The surface this binder covers is a helical patch on a DUF3368 domain-containing protein from Aquiflexum, where leucine, isoleucine and methionine side chains lie among polar and charged ones. A 63-residue minibinder rests two of its helices against it.

The target: MKVVADSSVLVGFLALGKIEILTEFFYQILIPESVYEELQSLKNYGYDLGPISHGSFIVAECRNKTAVNELIKVLDIGESESIIISMERSADLLLIDEKKGRKIAENLGIKITGILGLLIKAKIEGKIDSLKSEIEVLKEKLNFRLDDKLVNYALRQVGEL

The starting binder: MEEEEEIDIKEMARIFQRLGEAFLREALETGDPDIARKVLSAFFAFLKETGLPEKFLEEVEKQ

Predicted starting complex, target first:
């Protein structure tokens, strides 16, 4: 699969120290230029960006800057570029967590998933030992807010609730 | 609440309209209308799903 990754998903997997799981799921992961720049700033907080050098990760530039500029009126730059690049590159999936960005992408016919969906898949495939533990790390390191009902549903699906 | 949902629907339609314009402009410059066609198709599907006024639908279909 060829995918486009927004910053929240990449930051989440970096904080877990499990970015390699994404390279096991997807043969090509496009990183918008603005998202890549945001990730570079995370070096100041001790994150190891070495795994992003894997050949599956490709920094991608948006062609239609006017389209990006229309989306930044309601989304951040990373989300905006992620959606436009998804259309320009015919991505199979967009990895995105922000609610409004997900809604816009879905209405444009773009298939989406978020970090929780990826962690559920990782648990089912035996790539992580505990979904609950990974969620706790995300909350601790990033104050990452996940819908409690969705988290509880996910934990039940993998037998951890 | 209900008012916020109506405003979100109208703002979504304007987002689609503006994206459609941006990709139509690109299509005229490059000769490749593929993305513009996809955006406009998604826009019409969105308008039908949400039940926005028929007058607005007719104006969009002229673009």
């Amino acid at each position: 699969m060829k995918v486009v990754a927004d910053s929240s998903v990449l930051v989440g997997f970096l904080a877990l120290g499990k970015i390699e799981i994404l390279t096991e799921f997807f043969y090509q992961i496009l990183i918008p230029e603005s998202v890549y720049e945001e990730l570079q700033s995370l070096k100041n907080y001790g994150y190891d960006l070495g795994p992003i050098s894997h050949g599956s990760f490709i920094v991608a530039e948006c062609r239609n800057k006017t389209a990006v500029n229309e989306l930044i009126k309601v989304l951040d730059i990373g989300e905006s570029e992620s959606i436009i690049i998804s259309m320009e590159r015919s991505a199979d999936l967009l990895l995105i967590d922000e609610k409004k960005g997900r809604k816009i992408a879905e209405n444009l016919g773009i298939k989406i998933t978020g970090i929780l969906g990826l962690l559920i898949k990782a648990k089912i495939e035996g790539k992580i030992d505990s979904l609950k533990s990974e969620i706790e790390v995300l909350k601790e390191k990033l104050n990452f807010r996940l819908d409690d009902k969705l988290v509880n549903y996910a934990l039940r699906q993998v037998g951890e609730l | 609440m209900e008012e916020e949902e109506e405003i979100d629907i109208k703002e979504m339609a304007r987002i689609f309209q503006r994206l459609g314009e941006a990709f139509l402009r690109e299509a005229l410059e490059t000769g490749d209308p593929d993305i513009a066609r996809k955006v406009l198709s998604a826009f019409f599907a969105f308008l039908k799903e949400t039940g926005l006024p028929e007058k607005f639908l007719e104006e969009v279909e002229k673009q």

Every structure and outcome here comes from a model's prediction, and none was measured in a lab. Each mutant is built on the current lead, at first the starting binder, and compared with it. Residues mentioned with numbers of 63 or higher are the target's, and the rest are the binder's.

What happens with A22Q, F23L and A42H? The mutant is predicted to bind far worse. In the lead, A22 lies against the target's T66 and A67, F23 covers N64, A67, I84 and M87, and A42 meets L108. Two small side chains grow and a broad ring disappears, which could spoil the fit, but the model finds no reliable arrangement to inspect.

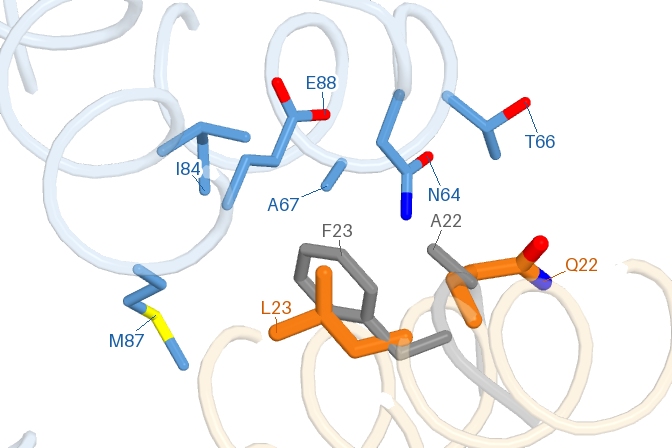
F23L and A22Q beside target N64, T66, A67, I84, M87 and E88, with old side chains gray, new ones orange and target residues blue. In every panel, a dashed line is a polar contact in that particular model; the description keeps to bonds found in a majority of the models.

How about M12A, R25K and F46E? These bring a large predicted loss, and the binder's placement becomes uncertain. M12 normally rests on the target's K103 and I104, and F46 on N107, while R25 only grazes T66. Trading large nonpolar side chains for a methyl group and an acid probably removes useful packing.

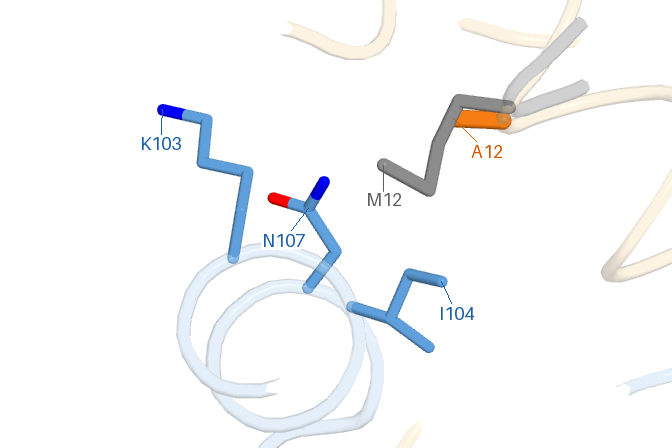
M12A with target K103, I104 and N107.

Where do L19I, R25L and I35E lead? Predicted binding drops sharply, with no dependable complex. L19 on the first helix sits among the target's A67, L71 and L108, and isoleucine branches closer to the backbone. On the second helix, I35 touches M87 and E88, so a glutamate there might be repelled by the target's own.

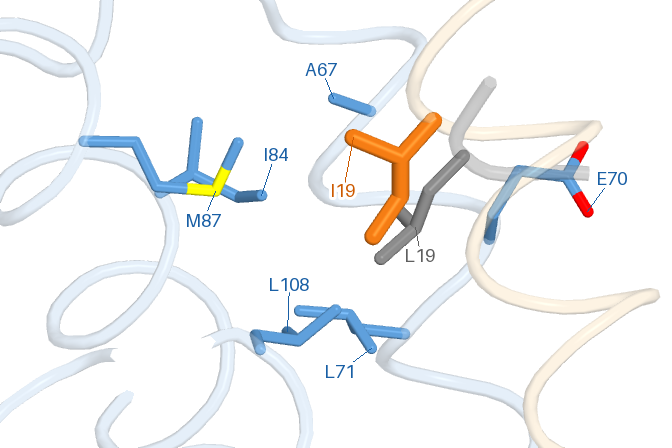
L19I with target A67, E70, L71, I84, M87 and L108.

What do I15E, F16Y and E26L do? The result is a large predicted loss, and the model cannot settle on a pose. The swaps put a charge where I15 meets the target's V74 and I104, add a hydroxyl where F16 meets N107 and L108, and remove the groups E26 uses to bond with R63 and N64. Any of these could be costly.

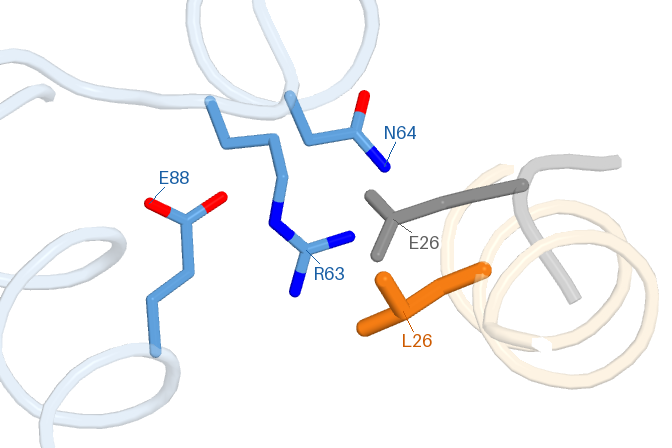
E26L, overlaid on the lead's pose, with target R63, N64 and E88.

And T30Q, A42T and F46Y? This mutant is predicted to bind much worse. Y46 gains a hydrogen bond to the target's N107, and Q30 brushes R63, but T42 only skims N107 and L108, where alanine sat firmly on L108. A branched, polar side chain may suit that spot poorly, and the new bond does not rescue the combination.

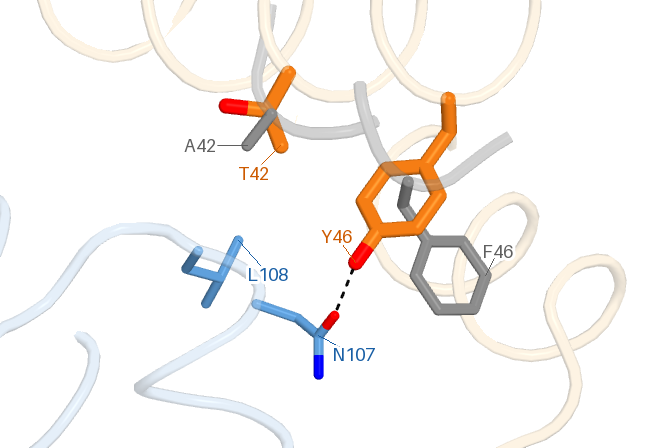
A42T and F46Y with target N107 and L108.

What comes of A22V, R25K and E26R? The predicted loss is large. V22 keeps the target's T66 and A67 but loses the backbone hydrogen bond to N64, and K25 has no lasting contact. Reversing the charge at 26 removes a salt bridge to R63 and a hydrogen bond to N64. Setting one arginine beside another is a plausible cause.

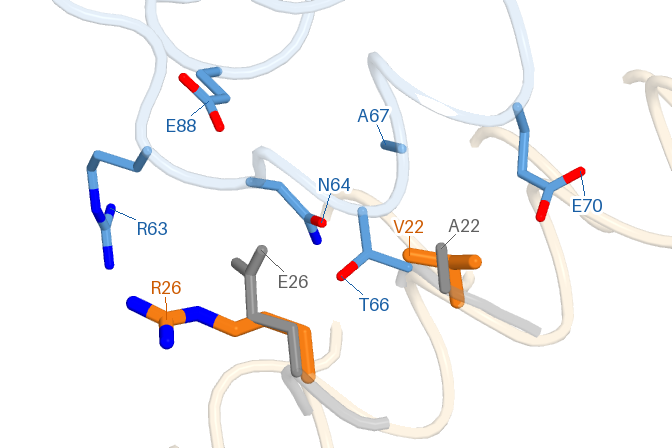
A22V and E26R with target R63, N64, T66, A67, E70 and E88.

How do R18Q, S41A and E49R fare? They give a predicted gain, and this mutant becomes the current lead. R18 sat near the target's positive K73, whereas neutral Q18 avoids that repulsion and hydrogen bonds to E70. R49 reaches N107 with a hydrogen bond that glutamate did not make, and A41 stays off the target. Elsewhere, K38 bonds to S90 and M12 shifts from K103 toward L108. Better polar pairing may explain the gain, though no swap is tested alone.

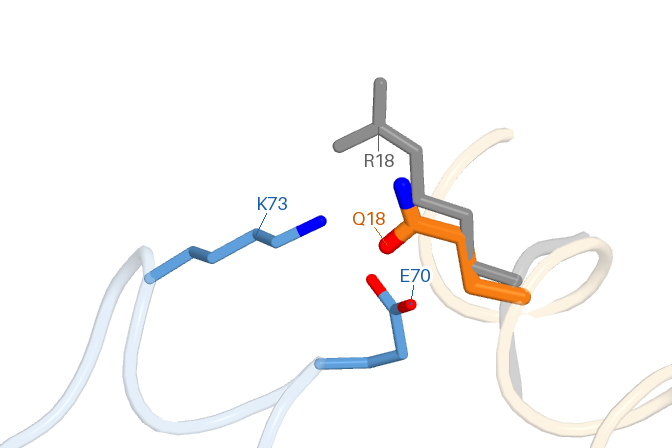
R18Q with target E70 and K73.

What about D8A, L24K and I35V? Predicted binding is about the same, so the lead stays. V35 keeps the target's M87 and gives up E88, while V39 and K38 pick up contacts with M87. A8 just brushes K103, and position 24 remains out of contact. Neighbors may be making up for the shorter side chain.

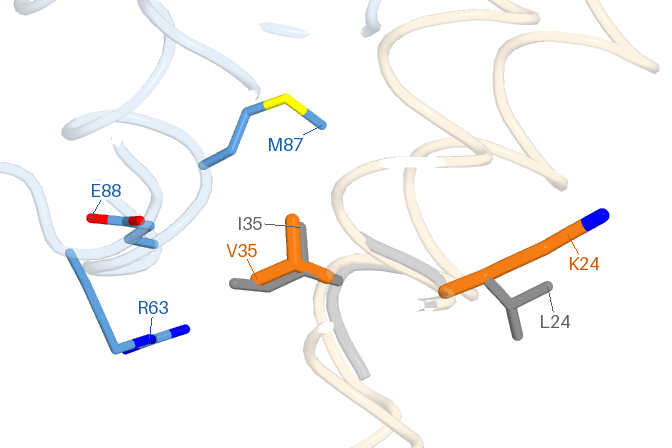
I35V and L24K with target R63, M87 and E88.

What is the effect of E6Y, F16T and A22V? The mutant is predicted to bind far worse, and its position on the target is unclear. E6, in the opening loop, had little contact to lose. F16, however, leans on the target's L108, and a short, polar threonine could leave that leucine poorly covered.

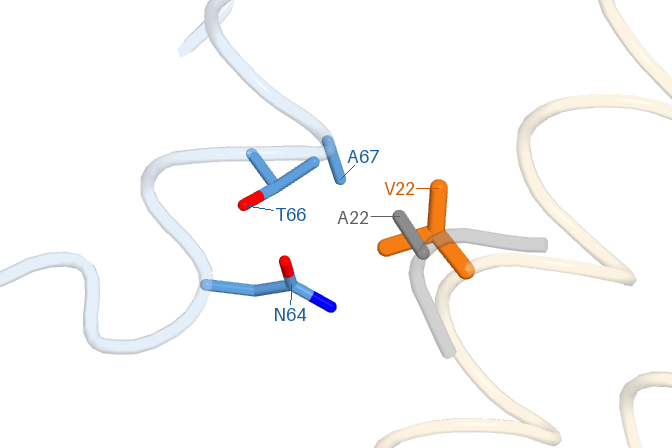
A22V with target N64, T66 and A67.

What if A22V comes with E11D and F46Y? There is no clear predicted gain or loss, and the lead stands. D11 trades a salt bridge with the target's K100 for contact with V74, V22 touches only T66, and Y46 stays on N107. Other contacts shuffle, with I15 gaining L71 as L19 loses it. Both A22V and F46Y appear tolerable here, which points toward their companions in the earlier losses.

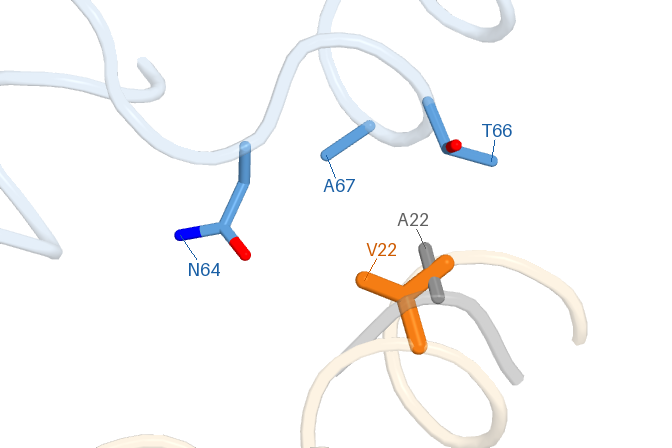
A22V with target N64, T66 and A67.

Where do F16M, A22I and K55E leave things? This mutant is predicted to bind better and takes over as the lead. Flexible M16 touches the target's N107 as well as L108. I22 loses the backbone bond to N64 but spreads across T66, A67 and E70, while E55, on the third helix, makes no steady contact. Nearby, I7 settles onto K100 as E11 loses its salt bridge there. The wider packing at 16 and 22 may be what helps.

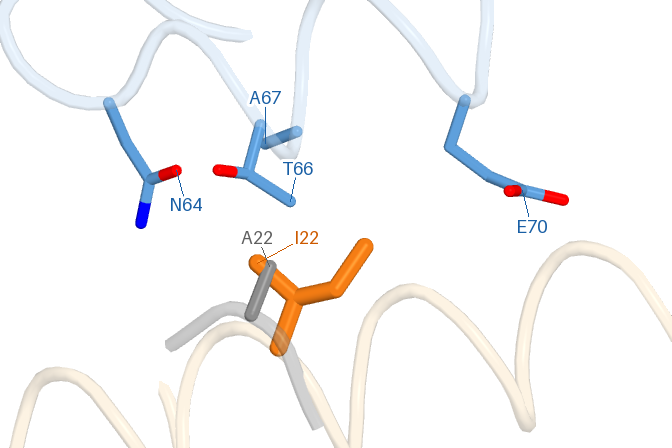
A22I with target N64, T66, A67 and E70.

How do I35V, F44V and F46H play out? A large predicted loss follows, with no trustworthy placement. Valine at 35 was tolerated earlier, so suspicion falls on the other swaps. Histidine is smaller and more polar than the ring lying on the target's N107. F44 has no regular target contact, but shrinking it might unsettle the binder's fold.

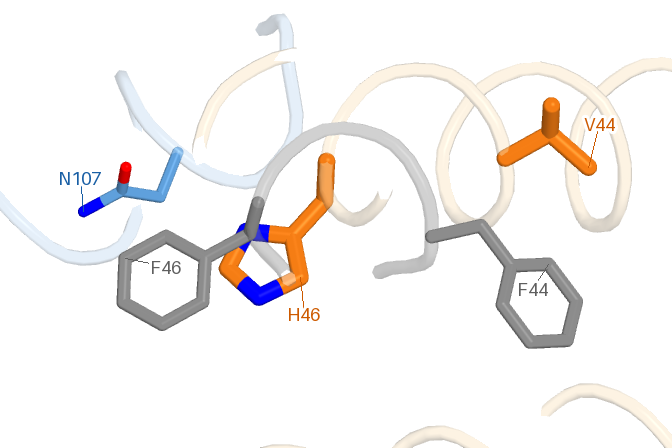
F46H and F44V, overlaid on the lead's pose, with target N107.

What follows from M16L, L24K and P33W? Predicted binding hardly moves, and the swaps are not kept. L16 covers the target's N107 and L108 just as methionine does, suggesting that either nonpolar chain will serve. K24 and W33 stay clear of the target. A new salt bridge from E4 to K99 and contact between V39 and L108 bring no evident net benefit.

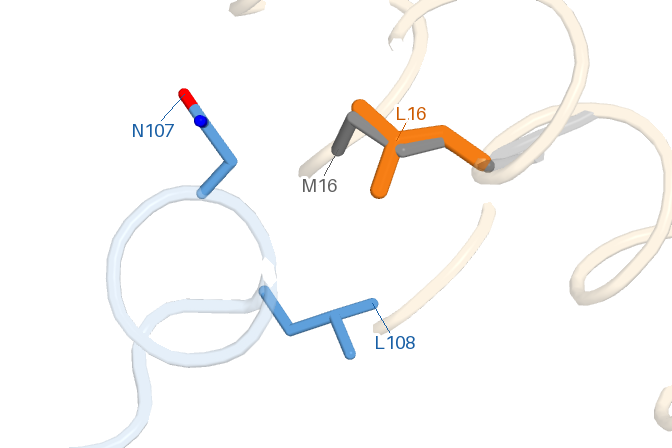
M16L with target N107 and L108.

And D8A, I35V and F46H together? The mutant is predicted to bind much worse. It also adopts a different pose: A8 lands on the target's K149, L150 and Y153, H46 bonds to the backbone of Q157, and V35 loses contact. Since D8A and I35V were tolerated together in an earlier lead, F46H is the likeliest cause.

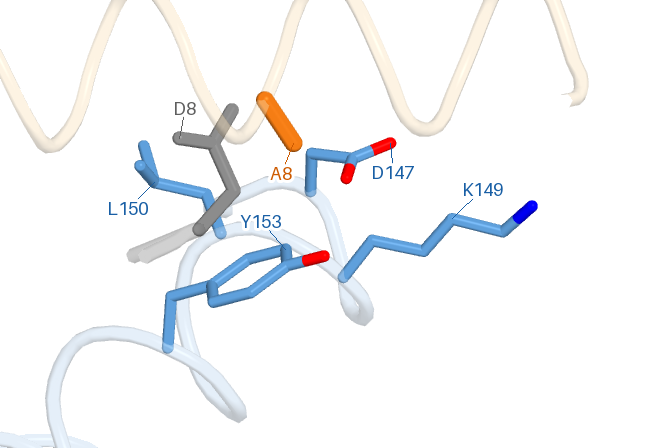
D8A with target D147, K149, L150 and Y153, the old binder overlaid on the new pose.

What do I7D, L19M and F23N bring? The predicted loss is large, and no convincing complex emerges. I7 normally lies on the target's K100 and I104, and L19 among A67, E70, L71 and L108. Aspartate and asparagine are poor stand-ins for nonpolar bulk, and N23 probably cannot cover I84 and M87 as the ring does.

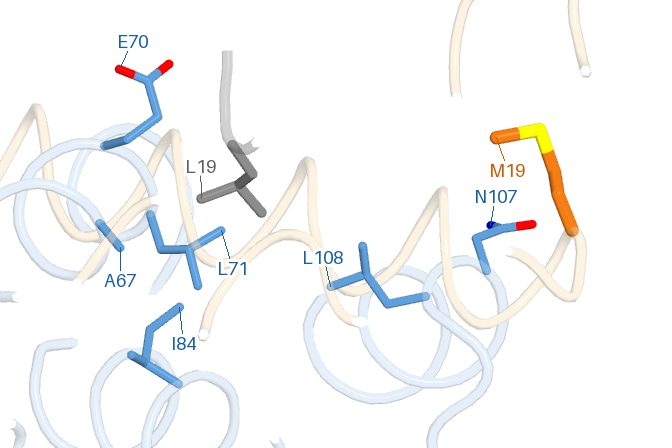
L19M, overlaid on the lead's pose, with target A67, E70, L71, I84, N107 and L108.

How does the binder take M12Q, F23H and R49L? Predicted binding falls steeply, leaving the pose in doubt. Leucine cannot make R49's hydrogen bond to the target's N107, and the other swaps put polar groups against I104, I84 and M87. Histidine keeps a ring at 23, but perhaps not a large or greasy enough one.

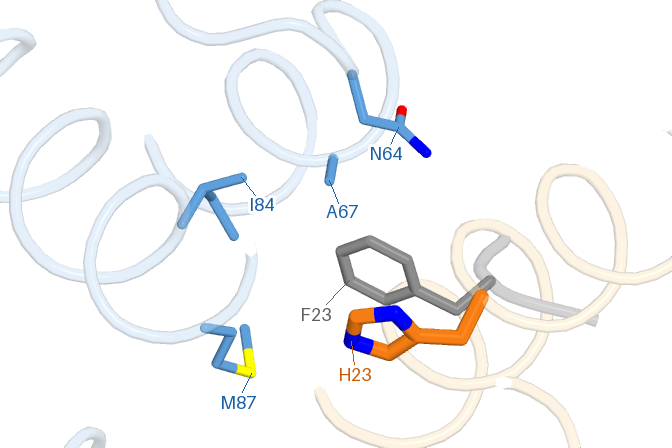
F23H, overlaid on the lead's pose, with target N64, A67, I84 and M87.

What happens with E3K, E6P and L19F? This mutant is predicted to bind far worse, and the model cannot place it with confidence. Neither loop glutamate holds a steady target contact, which makes L19F the main suspect. Together with the isoleucine and methionine mutants, it suggests that the space between the target's A67, L71 and L108 is particular about shape.

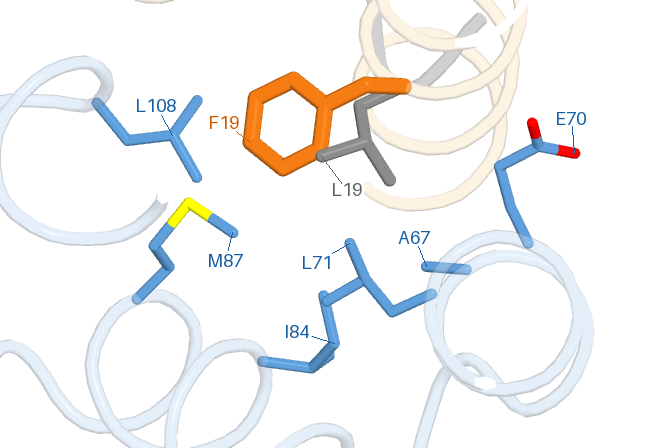
L19F with target A67, E70, L71, I84, M87 and L108.

What about E6D, Q18N and F46Y? Predicted binding is essentially unchanged, so the lead remains. D6 forms a salt bridge with the target's K103, N18 touches and hydrogen bonds to E70, and Y46 stays on N107. The swaps are chemically conservative, and a salt bridge from a likely mobile loop may be worth little.

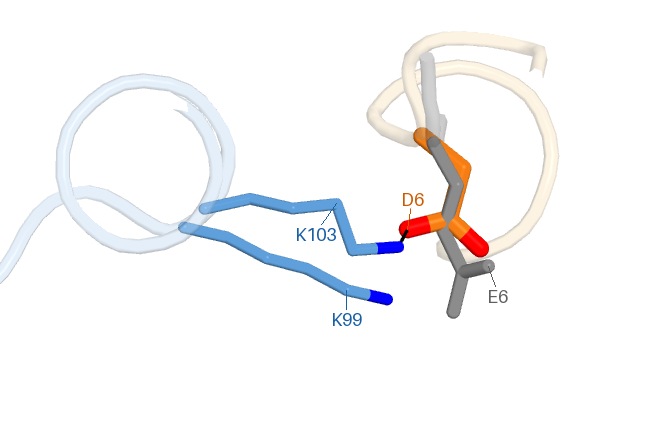
E6D with target K99 and K103.

The best design overall carries R18Q, S41A and E49R along with F16M, A22I and K55E. It is predicted to bind better than the starting binder, and the model is confident in its interface.

Its sequence: MEEEEEIDIKEMARIMQQLGEIFLREALETGDPDIARKVLAAFFAFLKRTGLPEEFLEEVEKQ

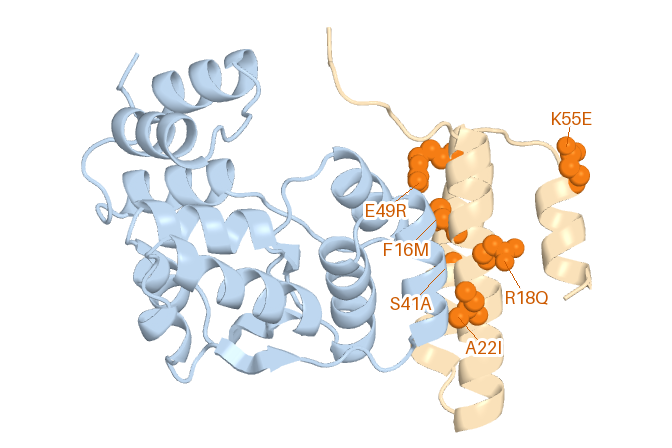
The final complex, with the target pale blue, the binder pale orange and side chains that differ from the start as orange spheres.

So what does this target want? The predictions favor a nonpolar stripe along the binder's first helix: leucine at 19 against the target's L71 and L108, phenylalanine at 23 over I84 and M87, and methionine at 12 and isoleucine at 15 by I104 and V74. Methionine or leucine suits 16, and isoleucine suits 22. On the second helix, they favor isoleucine or sometimes valine at 35, a small alanine at 42, and phenylalanine or tyrosine at 46.

Around the edge, the predictions favor a neutral amide at 18 beside the target's E70, glutamate at 26 by N64, and arginine at 49 reaching N107. They argue against reshaping 19 or 23, putting charged or small polar groups into the nonpolar stripe, enlarging 42, and placing histidine or glutamate at 46. Because every mutant combines several swaps, each preference for a single position remains an inference.